Designing a minibinder against a Neisseriaceae phage associated protein

The target is a phage associated protein from Neisseriaceae, possibly just one domain of it. Its binding site comprises strands, adjoining loops and part of a helix.

Target sequence: MSVKELFKVILDKNKDFPIRTIHRTPMGVLPKPVALSIVQYEDDQGFYLFYLDETGREQTDTYHDTLDSAFKQAEFEFGIRKEEWIQSS

The starting 94-residue binder: QRFIIPPPASPDQLIRISLSGLTRDEVRRILRRNGIPADYLEDLPRPPPEPVTRPARDEDGRNYLWAMNLNVRKRDGGYAVTLTIRRVEDLDAQ

No experiment backs these structures or outcomes; all are computed predictions. Substitutions are always in the binder, and each mutant is compared with the parent, the best design so far.

1. Suppose we swap in R to H at position 16, P to L at 47 and R to K at 75. Would binding improve? R16 pairs its backbone with target I22 and R24, with side-chain bonds to Y51 and E77. P47 rests on target Y63, and R75 salt-bridges target E58 near the positive R57.

Result: Yes, a predicted upgrade, and this becomes the parent. H16 keeps the backbone pairing but trades its side-chain bonds for target H23 and the D61 backbone, packing against T60 and T62. L47 and K75 retain Y63 and E58. A snug ring and less repulsion from R57 may both help.

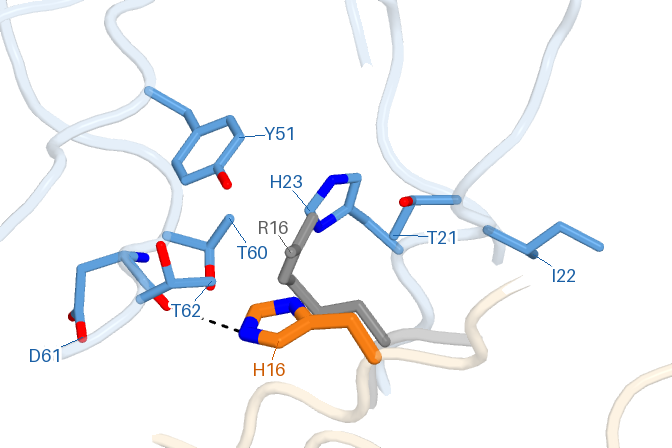
R to H at position 16 near target H23, T60 and D61, with the old side chain gray, the new orange and the target blue. Throughout, dashed lines are the polar contacts of just the one model drawn; the text goes by what most predictions agree on, which may be fewer bonds.

2. Is L to E at position 14, with W to V at 66 and M to L at 68, stronger, weaker or unchanged? L14 pairs its backbone with target R20 and I22 and leans on T21 and F76. The others have no lasting target contact.

Result: Predicted weaker. E14 gains a hydrogen bond to target Q73 but leaves T21, while binder H16 loses its bond to H23. That disturbance may outweigh the gain.

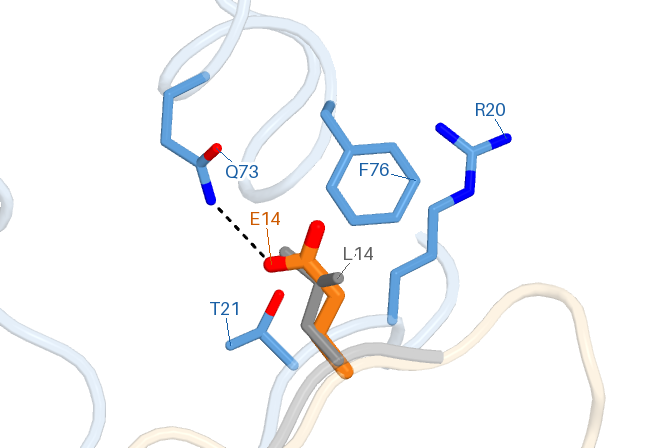
L to E at position 14, with target T21, Q73 and F76.

3. Is H to N at position 16, with P to L at 45, worth synthesizing for tighter binding? H16 nestles against target H23, T60 and T62, and P45 against target D43 and D44.

Result: No, it is predicted to bind far worse. N16 still hydrogen-bonds but stops packing on target T60 and T62, and L45 loses contact. The histidine's fit and the proline's loop stiffening may both be missed.

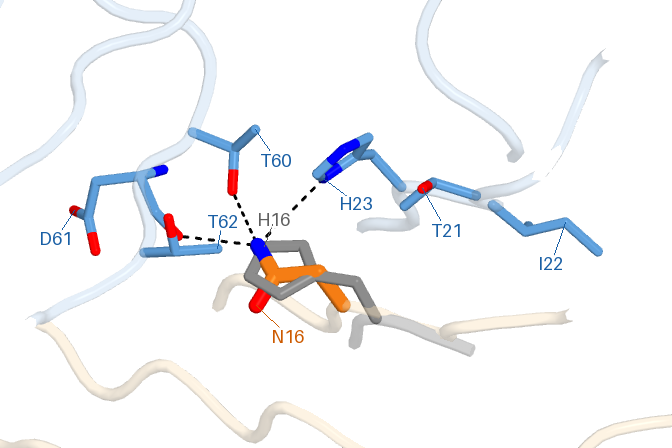
H to N at position 16, with target H23, T60 and T62.

4. Would V to Y at position 72, K to R at 75 and D to E at 76 be an upgrade? V72 grazes target Y48, while K75 and D76 salt-bridge target E58 and R57.

Result: No, a predicted downgrade. Y72 adds little and R75 keeps its bridge, but E76 loses target R57 and binder P45 leaves D43 and D44. Preserving charge apparently need not preserve geometry.

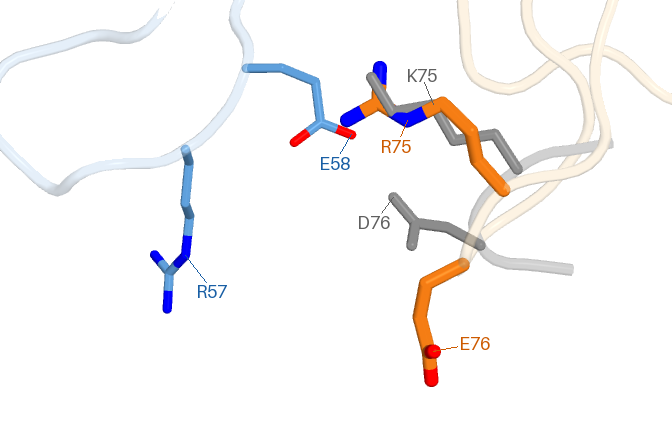
K to R at position 75 and D to E at 76, with target R57 and E58.

5. Where does P to L at position 45, with T to N at 82, belong: stronger, weaker or unchanged? P45 sits against target D43 and D44, and T82 just brushes target T60 and D61.

Result: Far weaker in the prediction, with no reliable placement on the target. Both mutants with leucine at 45 fare badly, suggesting the proline matters, though neither isolates it.

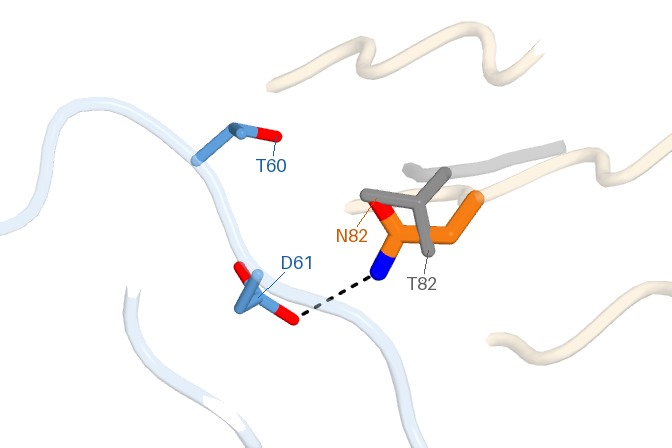
T to N at position 82, with target T60 and D61.

6. Should we make Q to E at position 13, L to Y at 14 and D to E at 76? Q13 touches target I22, L14 lies against target T21 and F76, and D76 bridges to target R57.

Result: No, expected binding is much worse, and the complex is uncertain. Tyrosine may crowd the strand pairing, but either glutamate could also be responsible.

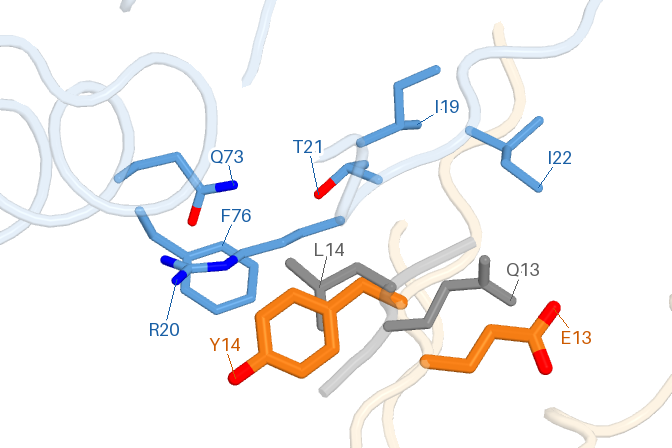
L to Y at position 14 and Q to E at 13, with target I22, T21 and F76.

7. Suppose we introduce Q to E at position 1 and R to V at 73. Does that help? Q1 has no regular partner. R73 hydrogen-bonds to target Y41, lies against Y48 and F50, and salt-bridges E58 and D61.

Result: No, a large predicted downgrade, without a dependable binding arrangement. Short, uncharged valine cannot serve an aromatic, acidic patch as arginine does, making it the likelier cause.

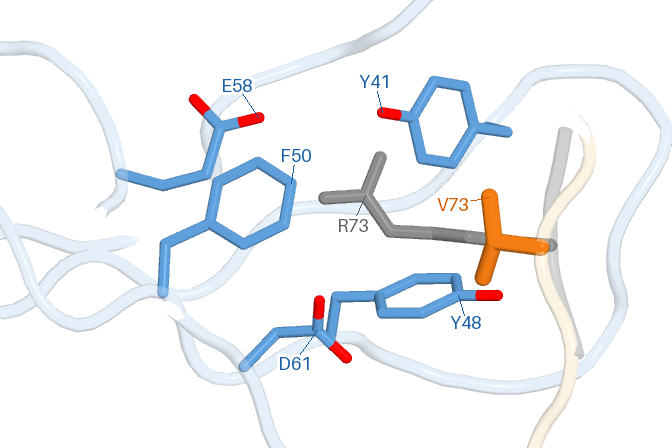
R to V at position 73, overlaid on the parent's pose, with target Y41, Y48, E58 and D61.

8. Stronger, weaker or unchanged: L to S at position 14, with I to E at 17? L14 packs against target T21 and F76, and I17 against target R24.

Result: Modelled as weaker. S14 hydrogen-bonds to target T21 and E17 salt-bridges R24, but position 14 loses its packing and binder F3 leaves target P26. The polar gains may not repay those losses.

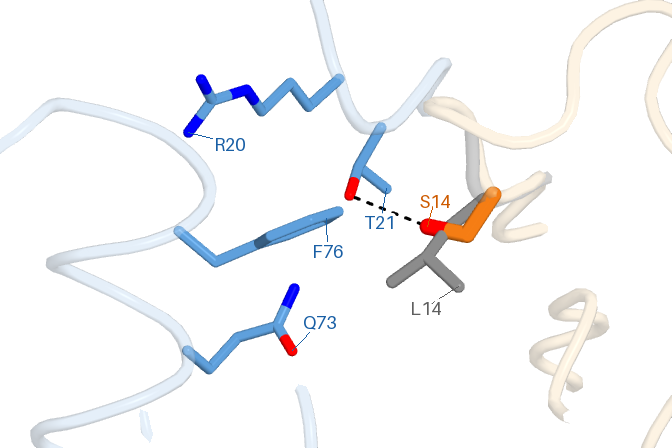
L to S at position 14, with target T21 and F76.

9. Is Q to R at position 13, with L to Q at 19 and R to I at 73, worth making? Q13 and L19 touch target I22 and P26, and R73 bridges target E58 and D61.

Result: No, predicted binding is far worse, with no trustworthy pose. Removing the charge at 73 is again a suspect, alongside making position 19 polar.

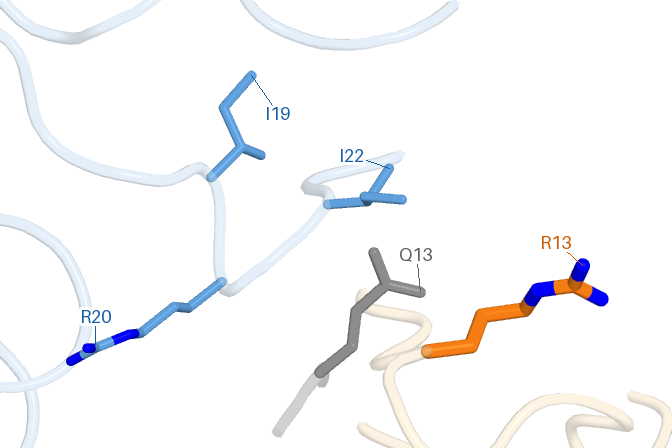
Q to R at position 13, overlaid on the parent's pose, with target I19, R20 and I22.

10. Would S to N at position 18, W to V at 66 and R to S at 87 improve binding? S18 pairs its backbone with target R24 and hydrogen-bonds to T60. The others make no sustained target contact.

Result: No, a steep predicted downgrade. N18 keeps both bonds, but binder H16 loses its H23 bond and T60 packing, and P45 leaves target D43. Asparagine may crowd the histidine, though contacts hardly explain so large a drop.

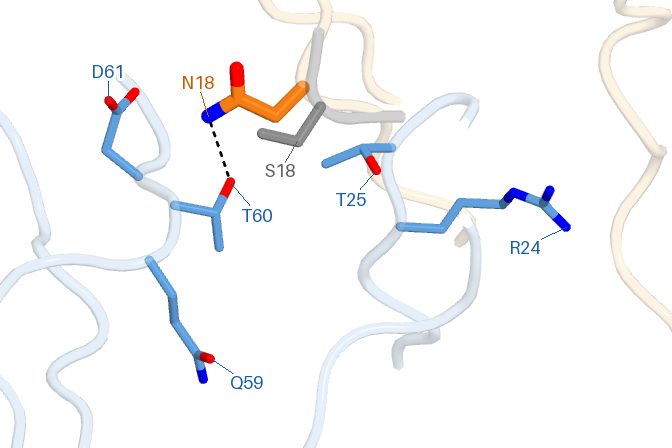
S to N at position 18, with target R24 and T60.

11. How would you sort L to M at position 14, with P to S at 48: stronger, weaker or unchanged? L14 touches target T21 and F76, and P48 rests on target Y63.

Result: Essentially no predicted change, so the parent stays. M14 keeps target T21 and exchanges F76 for Q73, while S48 only skims Y63. Flexible methionine seems a tolerable stand-in here.

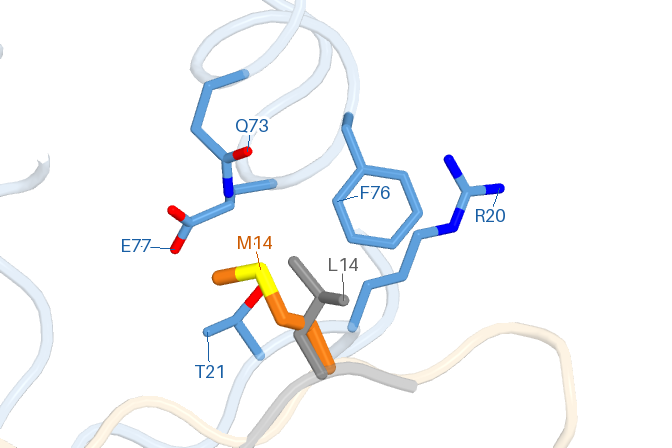
L to M at position 14, with target T21, Q73 and F76.

12. Is L to E at position 14, with W to V at 66, worth synthesizing? L14 packs against target T21 and F76 without side-chain hydrogen bonds, and W66 has no steady partner.

Result: Yes, it is predicted to bind better and becomes the parent. E14 retains that packing and adds hydrogen bonds to target T21 and Q73, so its nonpolar stem and polar tip probably both contribute. Mutant 2 differs only by leucine at 68, which apparently hurts in that background.

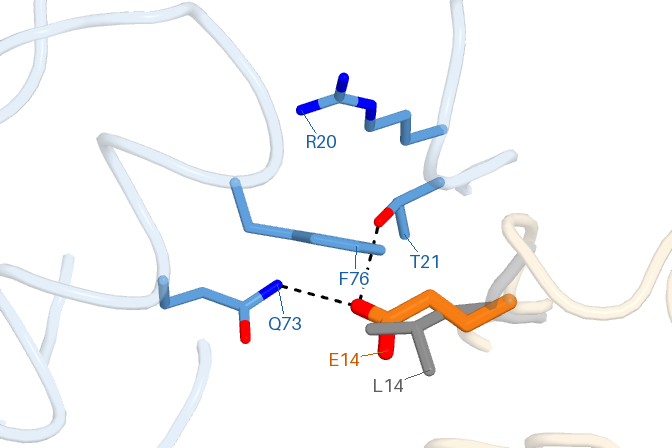
L to E at position 14, with target R20, T21, Q73 and F76.

13. Suppose we swap in S to N at position 20, A to T at 67 and M to L at 68. Is that an upgrade? None of these residues consistently touches the target.

Result: Yes, a predicted upgrade, and all three carry forward. They remain off the interface, while binder F3 regains target P26 and binder R73 leaves F50. These contacts offer no clear explanation, and the effect of leucine at 68 seems to depend on its company.

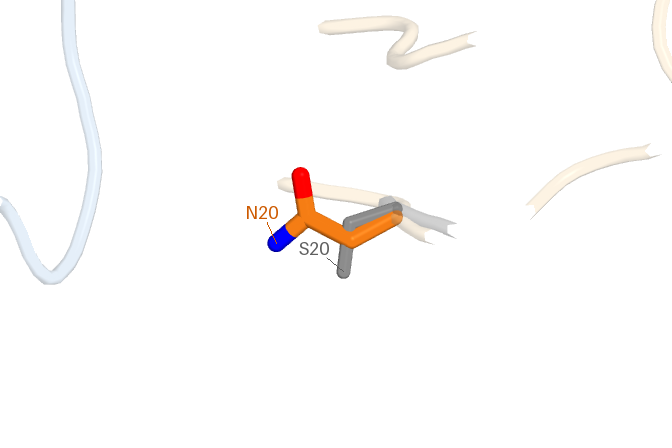
S to N at position 20, with no target residue near enough to draw.

14. Do Q to E at position 13, E to P at 14 and L to I at 47 strengthen binding, weaken it or neither? Q13 now bonds to the target I19 backbone, E14 pairs with target R20 and I22, and L47 grazes target Y63 and D65.

Result: Far weaker by prediction, with no settled pose. Proline lacks a backbone NH, so it probably disrupts the strand pairing.

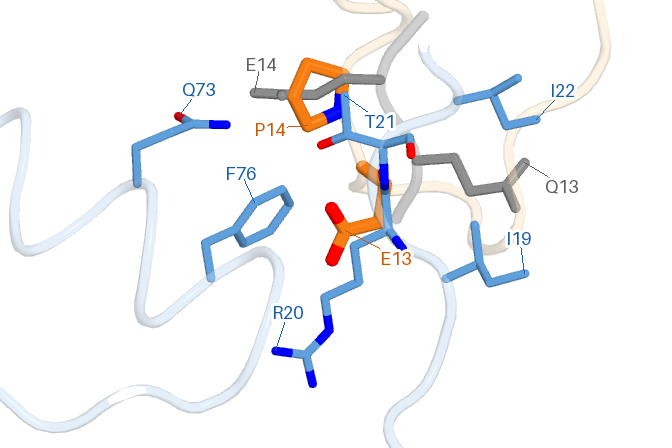
E to P at position 14 and Q to E at 13, overlaid on the parent's pose, with target I19, R20 and I22.

15. Is S to L at position 18, with K to Y at 75, worth making? S18 hydrogen-bonds to target T60, and K75 salt-bridges target E58.

Result: No, it is expected to bind worse. L18 packs against target T60 as binder H16 leaves it, and Y75 finds no stable partner. Losing two polar links probably costs more than leucine supplies.

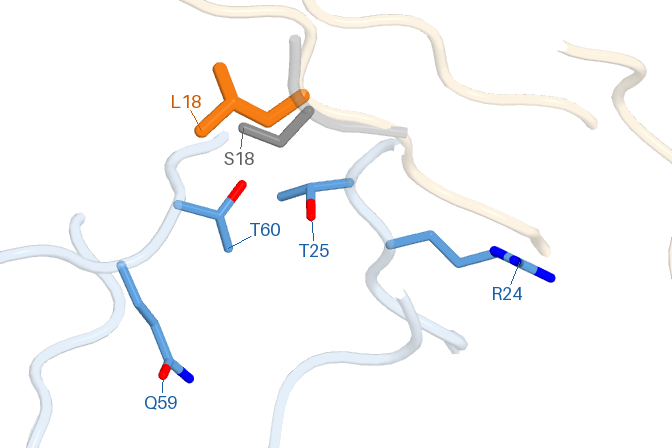
S to L at position 18, with target R24 and T60.

16. Would N to S at position 71 and R to I at 73 be an upgrade? N71 hydrogen-bonds to target Y48 and touches Y63, while R73 engages target Y41, Y48, E58 and D61.

Result: No, a severe predicted downgrade, leaving the placement unresolved. Every mutant lacking R73 fares this way, which suggests an anchor, although each carries other substitutions.

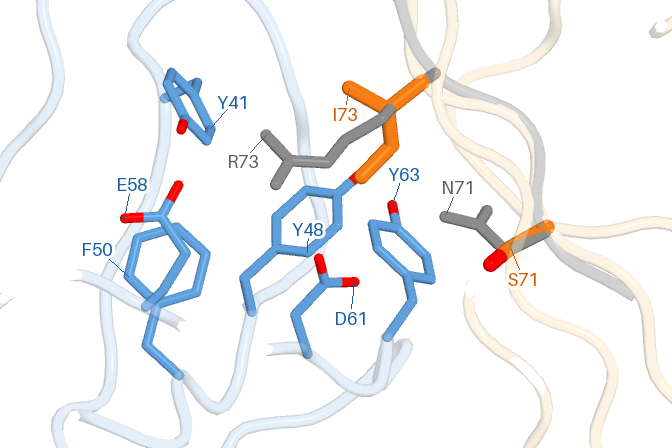
R to I at position 73 and N to S at 71, overlaid on the parent's pose, with target Y48, E58 and D61.

17. Stronger, weaker or unchanged: Q to V at position 13, with T to K at 82? Q13 contacts target I19 and R20, and T82 lightly touches target T60 and D61.

Result: Computed as weaker. V13 shifts to target I22 and K82 salt-bridges D61, but binder E14 and H16 lose their bonds to T21 and H23. The new contacts may come at the expense of better ones.

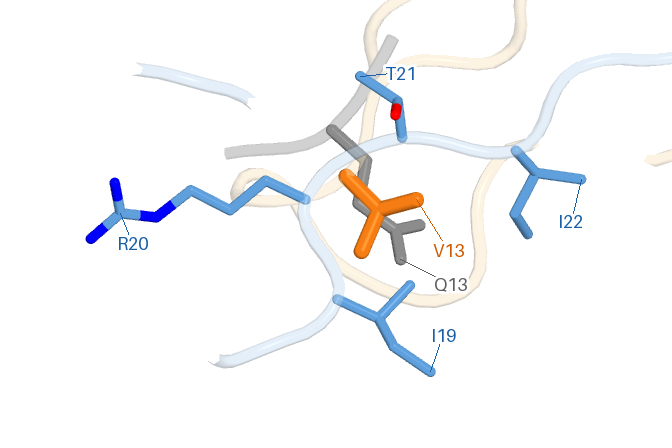
Q to V at position 13, with target I19, R20 and I22.

18. Should we synthesize I to E at position 15, with K to R at 75? I15 skims target I22 and R24, and K75 bridges to target E58.

Result: No, predicted binding is worse. E15 gains a bridge to target R24, but R75 loses E58 and binder N71 loses its Y48 bond. Lysine may suit position 75 better.

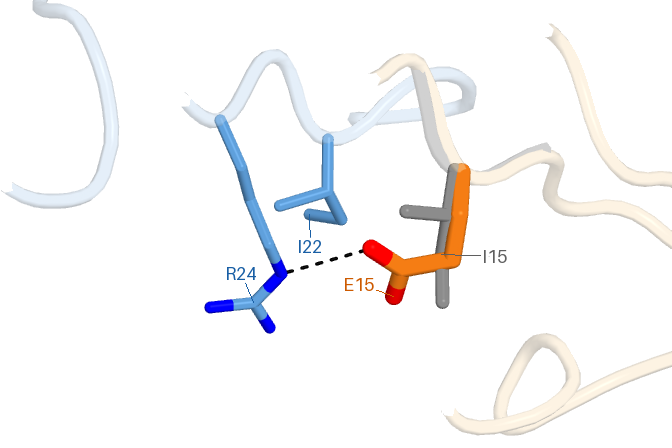
I to E at position 15, with target I22 and R24.

19. Suppose we try H to Y at position 16, S to Y at 18 and N to F at 71. Would binding improve? Their side chains hydrogen-bond to target H23, T60 and Y48, respectively.

Result: No, a large predicted downgrade. The binder shifts and all three bonds vanish. Y16 reaches target Q73, while binder E14 loses its bonds to Q73 and T21. The bulkier rings probably overfill this surface.

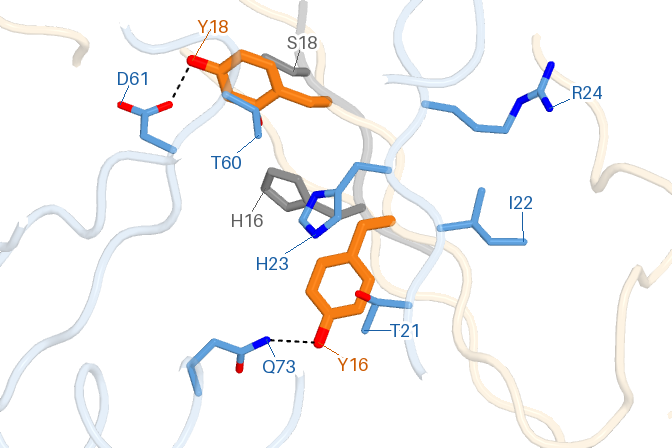
H to Y at position 16 and S to Y at 18, with target H23, T60 and Q73.

The best design is mutant 13, which also carries the substitutions of mutants 1 and 12. It is predicted to bind far better than the start, with a confidently modelled interface.

Final sequence: QRFIIPPPASPDQEIHISLNGLTRDEVRRILRRNGIPADYLEDLPRLPPEPVTRPARDEDGRNYLVTLNLNVRKKDGGYAVTLTIRRVEDLDAQ

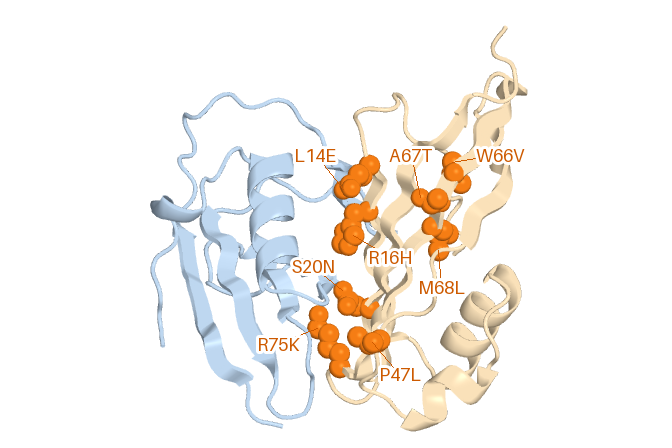
The final complex, target pale blue and binder pale orange, with side chains that differ from the start as orange spheres.

What does this target want? The predictions favor a binder strand at positions 14, 16 and 18 paired with target R20, I22 and R24. Position 14 suits glutamate, which both packs and hydrogen-bonds; 16 suits a compact polar ring, histidine; and 18 suits a small hydroxyl for target T60. On a second strand, they favor arginine at 73 for the target's aromatic, acidic patch, flanked by asparagine at 71 and lysine at 75. Glutamine at 13 and proline at 45 also look worth keeping.

Because the substitutions come in groups, these preferences are inferences. The predictions argue against proline or bulky tyrosine in the pairing strand, against removing the charge at 73, and against adding salt bridges at the cost of existing contacts.